Target, a PemK-like, MazF-like toxin of a type II toxin-antitoxin system from Bacillales: MYVEIGDIFWFDVTYPSTGETETRPVVIIDIIDDTPVFATFATITGSNIKDFNDRFDKWKVPLFQWEHAGLEKGSYVKANCIAQVEASAFKKEDYIGKIHPYDLKNVNKKVEEFINSEEDPW

Starting binder, a 120-residue nanobody (VHH): DVQLVESGGGLVQPGGSLRLSCAASGDIFGILLMGWYRQAPGKQRELVATITFLGGTNYADSVKGRFTISRDNAKNTVYLQMNSLRPEDTAVYYCNARKLINMSSTENYWGQGTLVTVSS

Co-folded model of the target and the binder:
């Protein structure tokens, strides 16, 4: 499967803290063109007013152009919830759309802040 | 594991330049950040420069404008171009890589260091 930076896919994400798997949108933020090809993604979550801790998560990045990207509701990228998988793990039928360039810029900035914080992911 | 091999250190006169290289090999999957630290005799190891997998750079104030970090992804190598060197830049320079070791953990890997001496 060919993937590009900024592509958004439905993907089965297994959370390290709980072991629970959820299908949710993820955005491709980096490609390592090796054998095999690897993709780095960050997870996308919807707005959730019921989760007070979620509101104050310093690693959330709002997607201002979420509808243009093909998402169904106001959405955030979790800049600390990043992972790397083989690009072949993504399926064409799971494609949602492409993140707007301005939103991607904001995501990348927050991911860099996360990396420099030296906090563990997830 | 990741192996980091530094090169390019040496003796140079004040005002001179050197370029350090750090080649990463082994299991390089998941490297988030690479960088250079230095340690002068009797002093603590200090950050010099870092570059993220997204290309963002960060510099210690003491080297801004004189040093430039860069990366060649095809060679899994980072470089430190050191210009306008001063005697206080004399130190052992260490390459560092911070790597994902699973979804929720990272680990730092260090090179053996390369000596830079700035002296007339």
């Amino acid at each position: 499967m060919y993937v590009e930076i900024g592509d958004i896919f439905w993907f089965d994400v297994t959370y390290p803290s709980t072991g629970e798997t959820e299908t949710r949108p993820v955005v491709i933020i980096d490609i390592i063109d090796d054998t095999p090809v690897f993709a780095t993604f960050a997870t996308i979550t919807g707005s959730n007013i019921k989760d007070f801790n979620d509101r104050f998560d310093k690693w959330k990045v709002p997607l201002f152009q979420w509808e243009h990207a093909g998402l169904e509701k106001g959405s955030y990228v979790k800049a600390n919830c990043i992972a790397q998988v083989e690009a072949s793990a993504f399926k064409k039928e799971d494609y949602i759309g492409k993140i707007h360039p301005y939103d991607l810029k904001n995501v990348n900035k927050k991911v860099e802040e996360f990396i420099n914080s030296e906090e563990d992911p997830w | 594991d990741v192996q980091l091999v530094e090169s390019g250190g040496g003796l140079v006169q004040p005002g001179g330049s050197l370029r350090l290289s750090c080649a990463a090999s082994g299991d390089i999957f998941g490297i988030l950040l690479m960088g250079w630290y230095r340690q002068a005799p009797g002093k603590q190891r200090e950050l010099v420069a870092t570059i993220t997998f997204l290309g963002g750079t960060n510099y210690a104030d003491s080297v801004k404008g004189r040093f430039t970090i860069s990366r060649d992804n095809a060679k899994n190598t980072v470089y430190l171009q050191m210009n306008s060197l001063r005697p206080e830049d004399t130190a052992v320079y260490y390459c560092n890589a911070r790597k994902l070791i699973n979804m929720s953990s990272t680990e730092n890997y260090w090179g053996q260091g390369t000596l830079v001496t700035v002296s007339s």

Residues were numbered sequentially along each chain, not by an antibody scheme. Every structure and binding outcome here came from computation, and none from measurement.

The site combined a target helix carrying Asn108, Val111, Glu112 and Ile115, strand residues including Asp30, Phe38, Thr40, Ile82 and Gln84, a loop at Pro16, and the acidic tail from Glu118 to Trp122. In the starting model, the binder's CDR1 lay against the strands and Ile115, CDR2 covered the helix and neighbouring strand residues, and CDR3 met the tail and Pro16. Each mutant was compared with the parent sequence, the best design up to that point.

## Mutant 1: L32N

The complex bearing L32N was predicted to be far looser than that of the parent sequence. Leu32 in CDR1 had only grazed target Ile82 and Ile115, yet with Asn32 the binder could not be placed reliably. A polar amide may have been a poor match for those two hydrophobic side chains. Leu32 was kept.

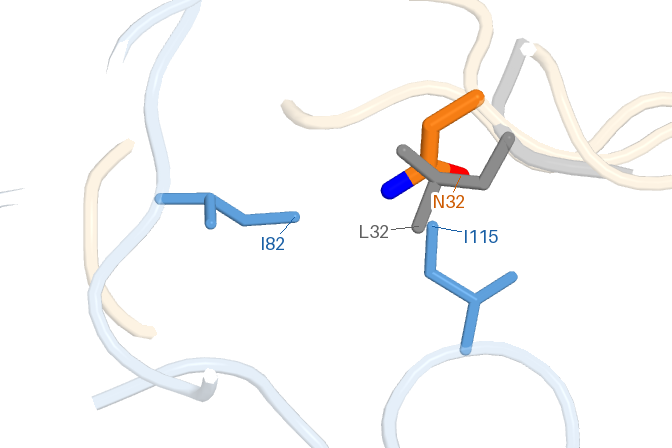
L32N beside target Ile82 and Ile115, with the old side chain in gray, the new one in orange and target residues in blue. Only one of the repeated predictions is pictured each time, with dashes for its possible hydrogen bonds; a bond that most other predictions lack is treated as absent in the text.

## Mutant 2: L32F

For L32F, the model returned severely impaired binding. No dependable arrangement of the complex emerged, although phenylalanine preserved the hydrophobic character facing target Ile82 and Ile115. This suggested that size or shape also mattered here, perhaps in supporting CDR1 itself. The substitution was dropped.

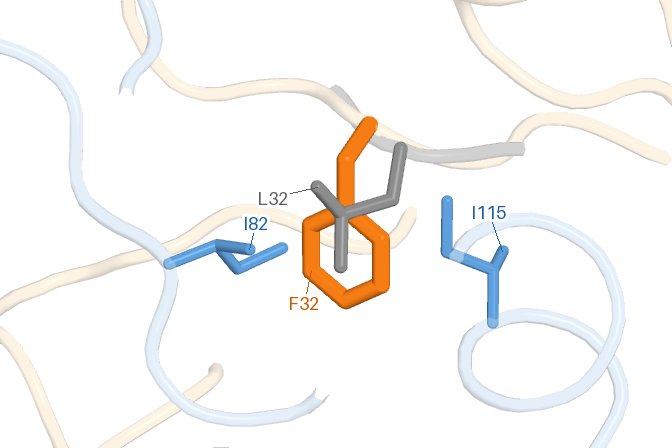
L32F beside target Ile82 and Ile115.

## Mutant 3: G30A/L32M/G56A

The computed affinity of G30A/L32M/G56A came out far behind that of the parent sequence. The backbones of binder Gly30 and Gly56 had hydrogen-bonded to target Gln84 and Glu112, respectively, while the mutant gave no trustworthy complex. Alanine restricts backbone geometry and might have disturbed either bond, but the loss of Leu32 could equally have been responsible. None of the three was kept.

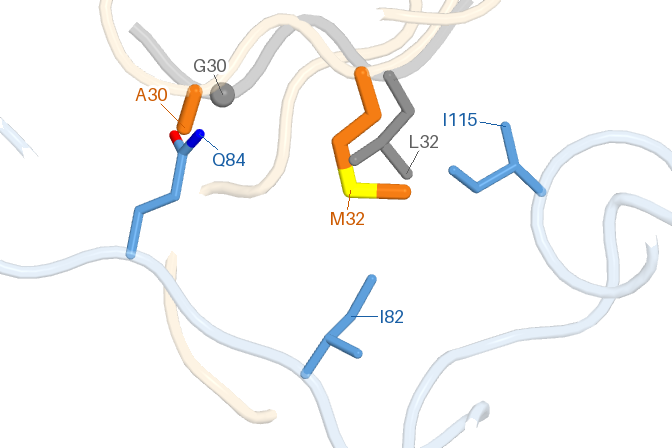
L32M and G30A with target Ile82, Gln84 and Ile115.

## Mutant 4: M103Y

Variant M103Y had a predicted affinity similar to the parent's. Met103 in CDR3 had rested on target Pro16 and Trp122, with a backbone hydrogen bond to the latter. Tyr103 preserved all of this and also reached target Thr14 and Ala83. There appeared to be room for a ring but no reward for the added contact, and Met103 stayed.

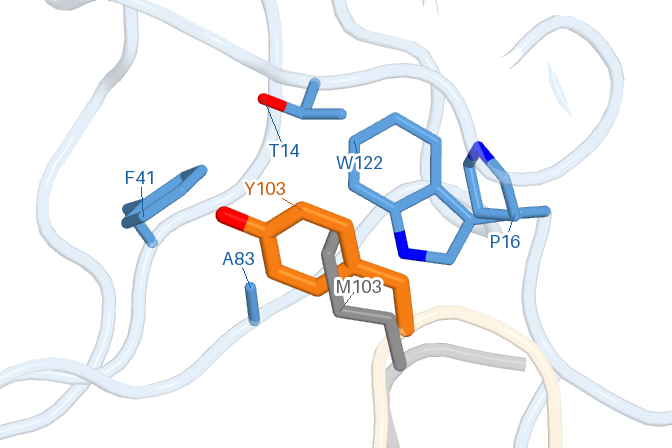
M103Y among target Thr14, Pro16, Ala83 and Trp122.

## Mutant 5: L100F

When L100F was modelled, it appeared to impair binding greatly. Leu100 in CDR3 had sat against Pro121 of the target's tail, whereas with Phe100 the binder's placement became uncertain. The larger, rigid ring may not have fitted that space. The parent sequence was retained.

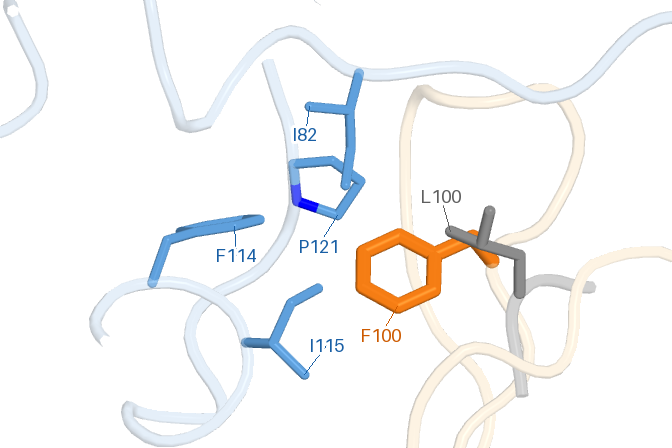
L100F with target Ile82, Phe114, Ile115 and Pro121.

## Mutant 6: T52N

With T52N, the binder was expected to hold the target far less avidly. Thr52 in CDR2 had hydrogen-bonded to target Glu112 and packed against both Glu112 and Ile115. The mutant yielded no credible complex. Asparagine can also donate a hydrogen bond, so threonine's shorter reach and methyl group were plausibly what suited the helix. Thr52 was kept.

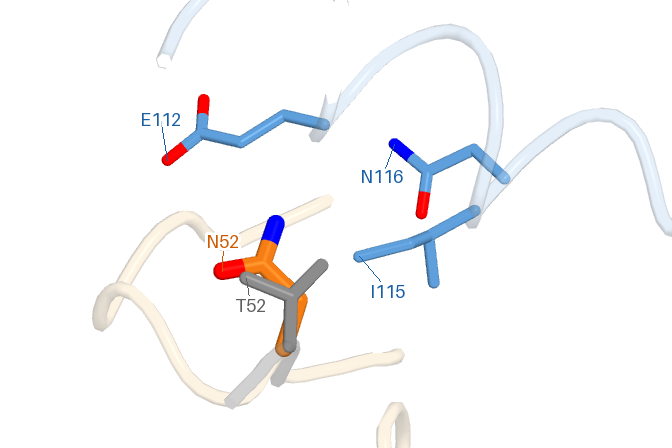
T52N with target Glu112, Ile115 and Asn116.

## Mutant 7: N108H

The modelled complex bearing N108H was likely tighter than the parent's. The binder's Asn108, in CDR3, had made no consistent contact with the target, while His108 hydrogen-bonded to target Glu118. The slightly longer imidazole side chain probably brought a donor within reach of the carboxylate. This mutant became the parent sequence.

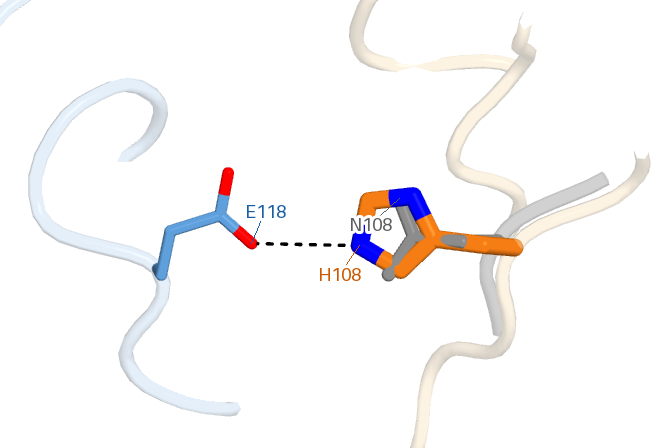
Binder N108H with target Glu118.

## Mutant 8: S104G

The model reported essentially unaltered binding for S104G. Ser104 in CDR3 had packed against target Pro16. Gly104 only brushed target Pro16, Asp120, Pro121 and Trp122, while binder Met103 gained contact with target Ala83. The serine side chain seemed dispensable, but the parent sequence was left unchanged.

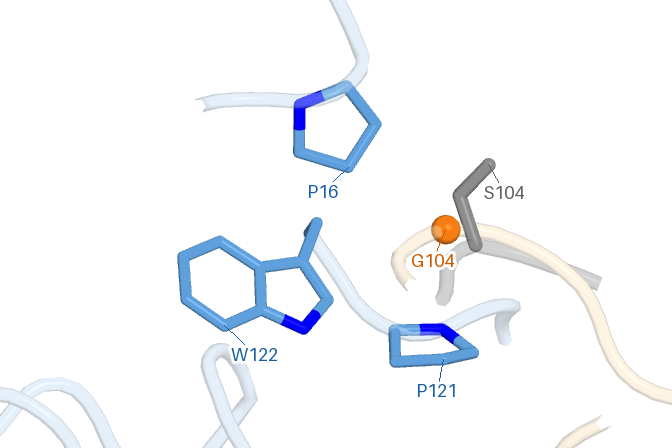
S104G near target Pro16, Pro121 and Trp122.

## Mutant 9: L33K/F53L/S104G

Set against the parent sequence, L33K/F53L/S104G came out ahead in predicted affinity. In CDR1, Lys33 kept the contact that leucine had made with target Ile115 and added a salt bridge to Glu118, a pairing suited to its hydrocarbon stem and charged tip. In CDR2, the smaller Leu53 retained target Asp30, Thr40 and Ile115 but gave up Ile29 and Val111. Binder Gly104 again made only glancing contact, and Leu32 settled against target Ile82.

Since S104G alone had been neutral, the salt bridge was a plausible source of the gain, though no mutant separated L33K from F53L. All three substitutions were carried forward.

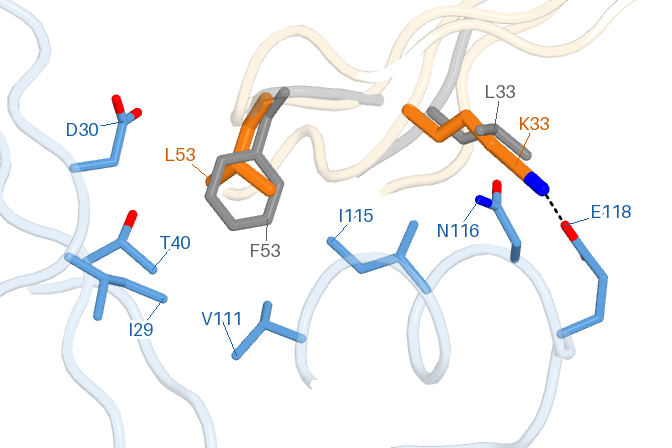
F53L and L33K with target Ile29, Asp30, Thr40, Val111, Ile115 and Glu118.

## Mutant 10: T106L

For variant T106L, computed affinity was much lower than the parent's. Thr106 in CDR3 had touched target Pro121 and hydrogen-bonded to Asp120. Leucine, lacking a hydroxyl, kept only the proline contact. Binder Arg98 also lost its hydrogen bonds to the target backbone at Ile115, Glu118 and Glu119, suggesting that the bulkier residue had disturbed how CDR3 met the tail. Thr106 was retained.

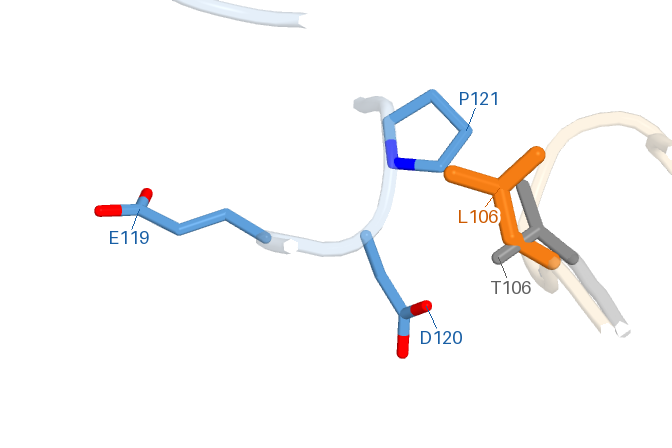
T106L beside target Glu119, Asp120 and Pro121.

## Mutant 11: R98Y

R98Y, as modelled, appeared to enhance binding. Arg98 in CDR3 had formed a salt bridge with target Glu118 and hydrogen bonds to the backbone of Ile115, Glu118 and Glu119. Tyr98 kept the bond to the Glu118 backbone and lay against Ile115 and Glu118. Binder Leu32 gained packing with target Ile115, as did binder Lys33 with Glu118. Meanwhile, binder Leu53 left Ile115, and Thr106 lost its bond to target Asp120.

Closer packing around the end of the helix may have outweighed the lost polar contacts, especially with binder Lys33 and His108 already engaging Glu118. The Asp120 bond seemed unnecessary in this setting. R98Y entered the parent sequence.

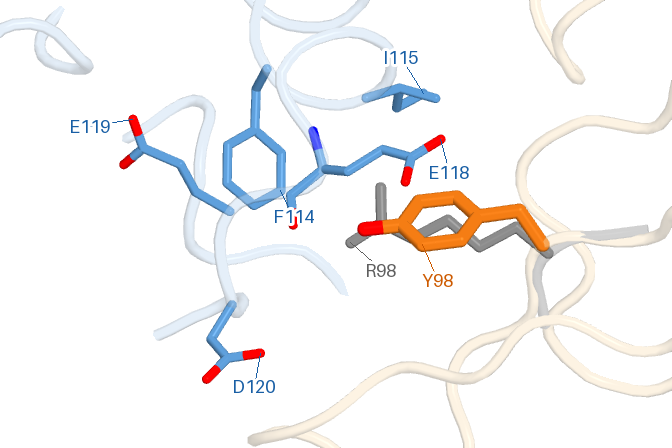
R98Y with target Ile115, Glu118, Glu119 and Asp120.

## Mutant 12: F29S/N58K/M103I

With F29S/N58K/M103I, the binder was predicted to bind about as before. Phe29 in CDR1 had covered target Phe38, Gln84 and Val85, whereas Ser29 met only Phe38. Binder Ile103 kept target Pro16 but lost Trp122. In return, Lys58 in CDR2 reached target Asn116, and binder Lys75 formed a salt bridge with target Asp30. These changes may have cancelled or each been minor. None was adopted.

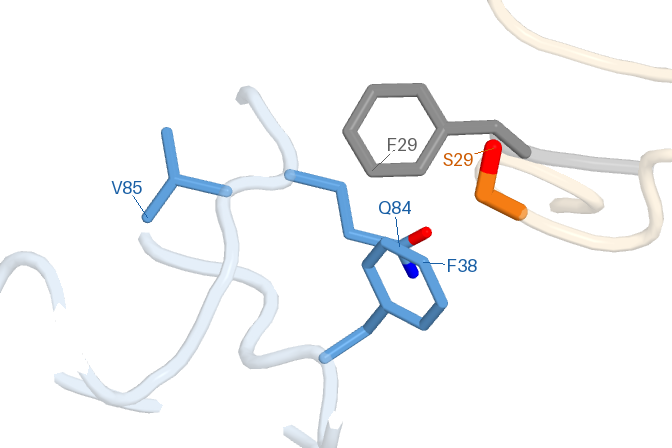
F29S with target Phe38, Gln84 and Val85.

## Mutant 13: N58K

The predicted complex bearing N58K alone was likely about as tight as the parent's. Binder Asn58 had lacked a stable partner, and Lys58 again lay against target Asn116. That contact involved no charge pairing and apparently added little. Asn58 stayed.

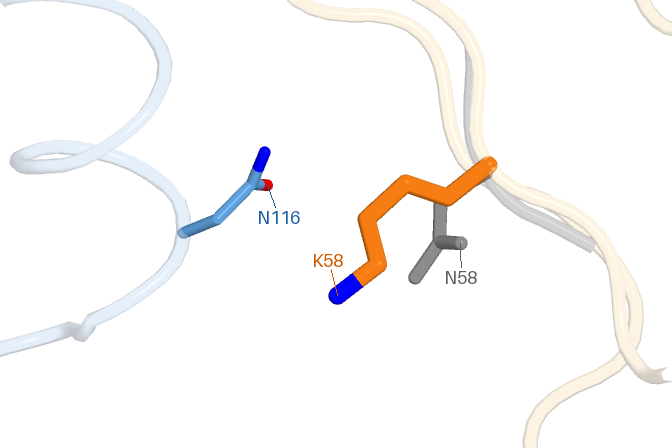
N58K beside target Asn116.

## Mutant 14: F29T

Model output for F29T indicated little change in binding. Thr29 held on to target Phe38 but not Gln84 or Val85, and the salt bridge between binder Lys75 and target Asp30 reappeared. A small residue here may have allowed a shift that traded packing for charge pairing. Phe29 was kept.

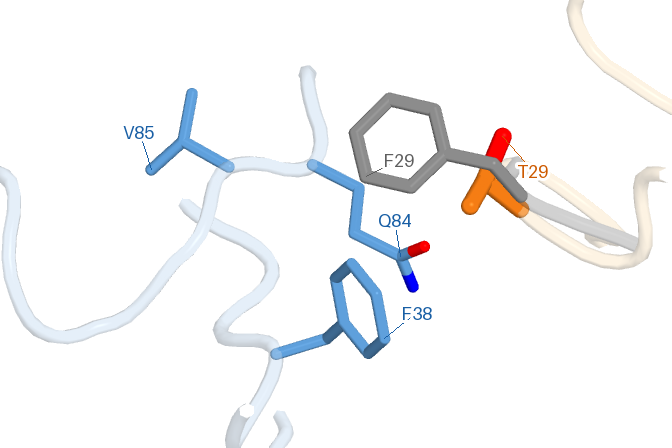
F29T with target Phe38, Gln84 and Val85.

## Mutant 15: G104R

The expected affinity of G104R came out even with that of the parent sequence. Arg104 packed against target Pro16, replacing glycine's faint contacts, but formed no salt bridge with the acidic tail. Serine, glycine and arginine had thus behaved alike, pointing to a permissive position. Gly104 remained.

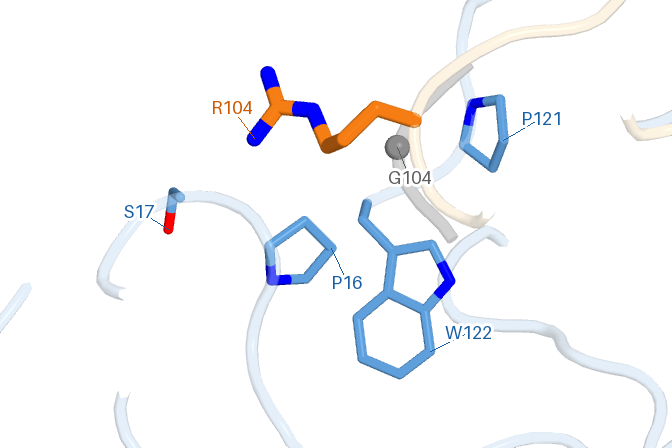
G104R near target Pro16, Ser17, Pro121 and Trp122.

## Mutant 16: F29Y/L53R/L100I

Variant F29Y/L53R/L100I showed a modelled affinity similar to the parent's. Binder Tyr29 kept target Phe38 and exchanged Gln84 and Val85 for Ile32 and Asp34, hydrogen-bonding to the aspartate. Binder Arg53 lost target Thr40 but formed a salt bridge with Asp30 and a hydrogen bond to the Ile31 backbone. Binder Ile100 touched target Ile82 instead of Pro121, and Tyr98 lost its packing against target Ile115. New polar bonds may have offset lost packing, but the individual effects could not be separated. The parent sequence stood.

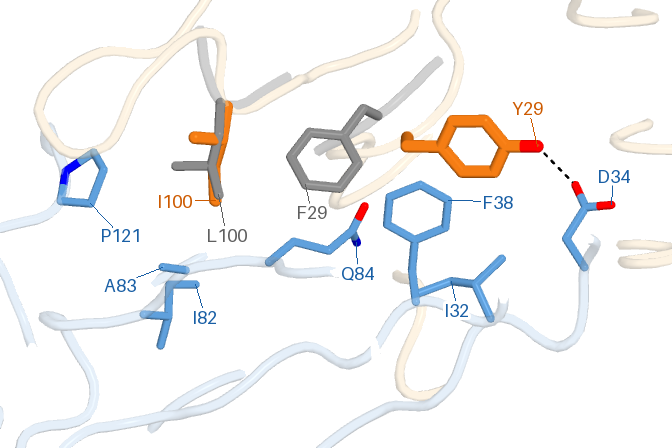
F29Y and L100I with target Ile32, Asp34, Phe38, Ile82, Gln84 and Pro121.

## Final design

The best design was mutant 11, carrying L33K/F53L/R98Y/S104G/N108H relative to the start. It was predicted to bind far better than the starting nanobody, and its interface was modelled with confidence.

Final sequence: DVQLVESGGGLVQPGGSLRLSCAASGDIFGILKMGWYRQAPGKQRELVATITLLGGTNYADSVKGRFTISRDNAKNTVYLQMNSLRPEDTAVYYCNAYKLINMGSTEHYWGQGTLVTVSS

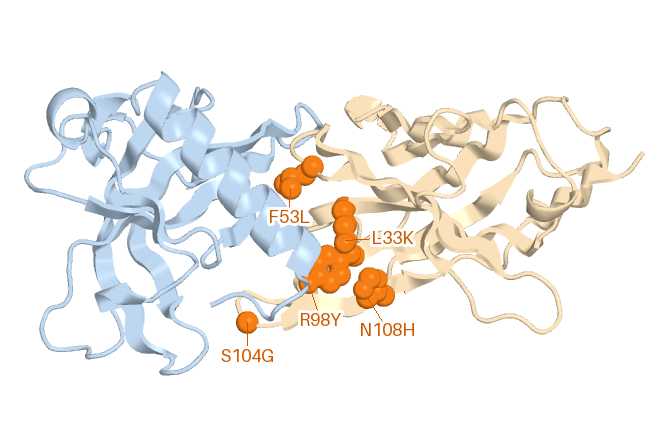
The whole final complex, with the target in pale blue, the binder in pale orange and side chains that differ from the start as orange spheres.

## What the target wanted from a binder

The predictions favored a binder that surrounded target Ile115 and Glu118, and every improvement involved a new contact with one or both. The preferred set was a long cationic side chain at binder position 33, a hydrogen-bonding aromatic at 98 and a donor such as histidine at 108. Lysine's benefit was inferred only from a combined substitution.

Around these, the models favored Leu32 against target Ile82 and Ile115, compact Thr52 at target Glu112, and aliphatic Leu100 and small Thr106 against target Pro121. Binder Gly30 and Gly56 supplied backbone hydrogen bonds and Leu54 covered the helix, although the glycines were never changed alone and Leu54 was never varied.

The predictions argued against asparagine or phenylalanine at binder position 32, asparagine at 52, phenylalanine at 100 and leucine at 106. Positions 29, 58, 103 and 104 tolerated varied side chains, as did 53 within combined substitutions, but added contacts at these positions brought no clear gain in predicted binding.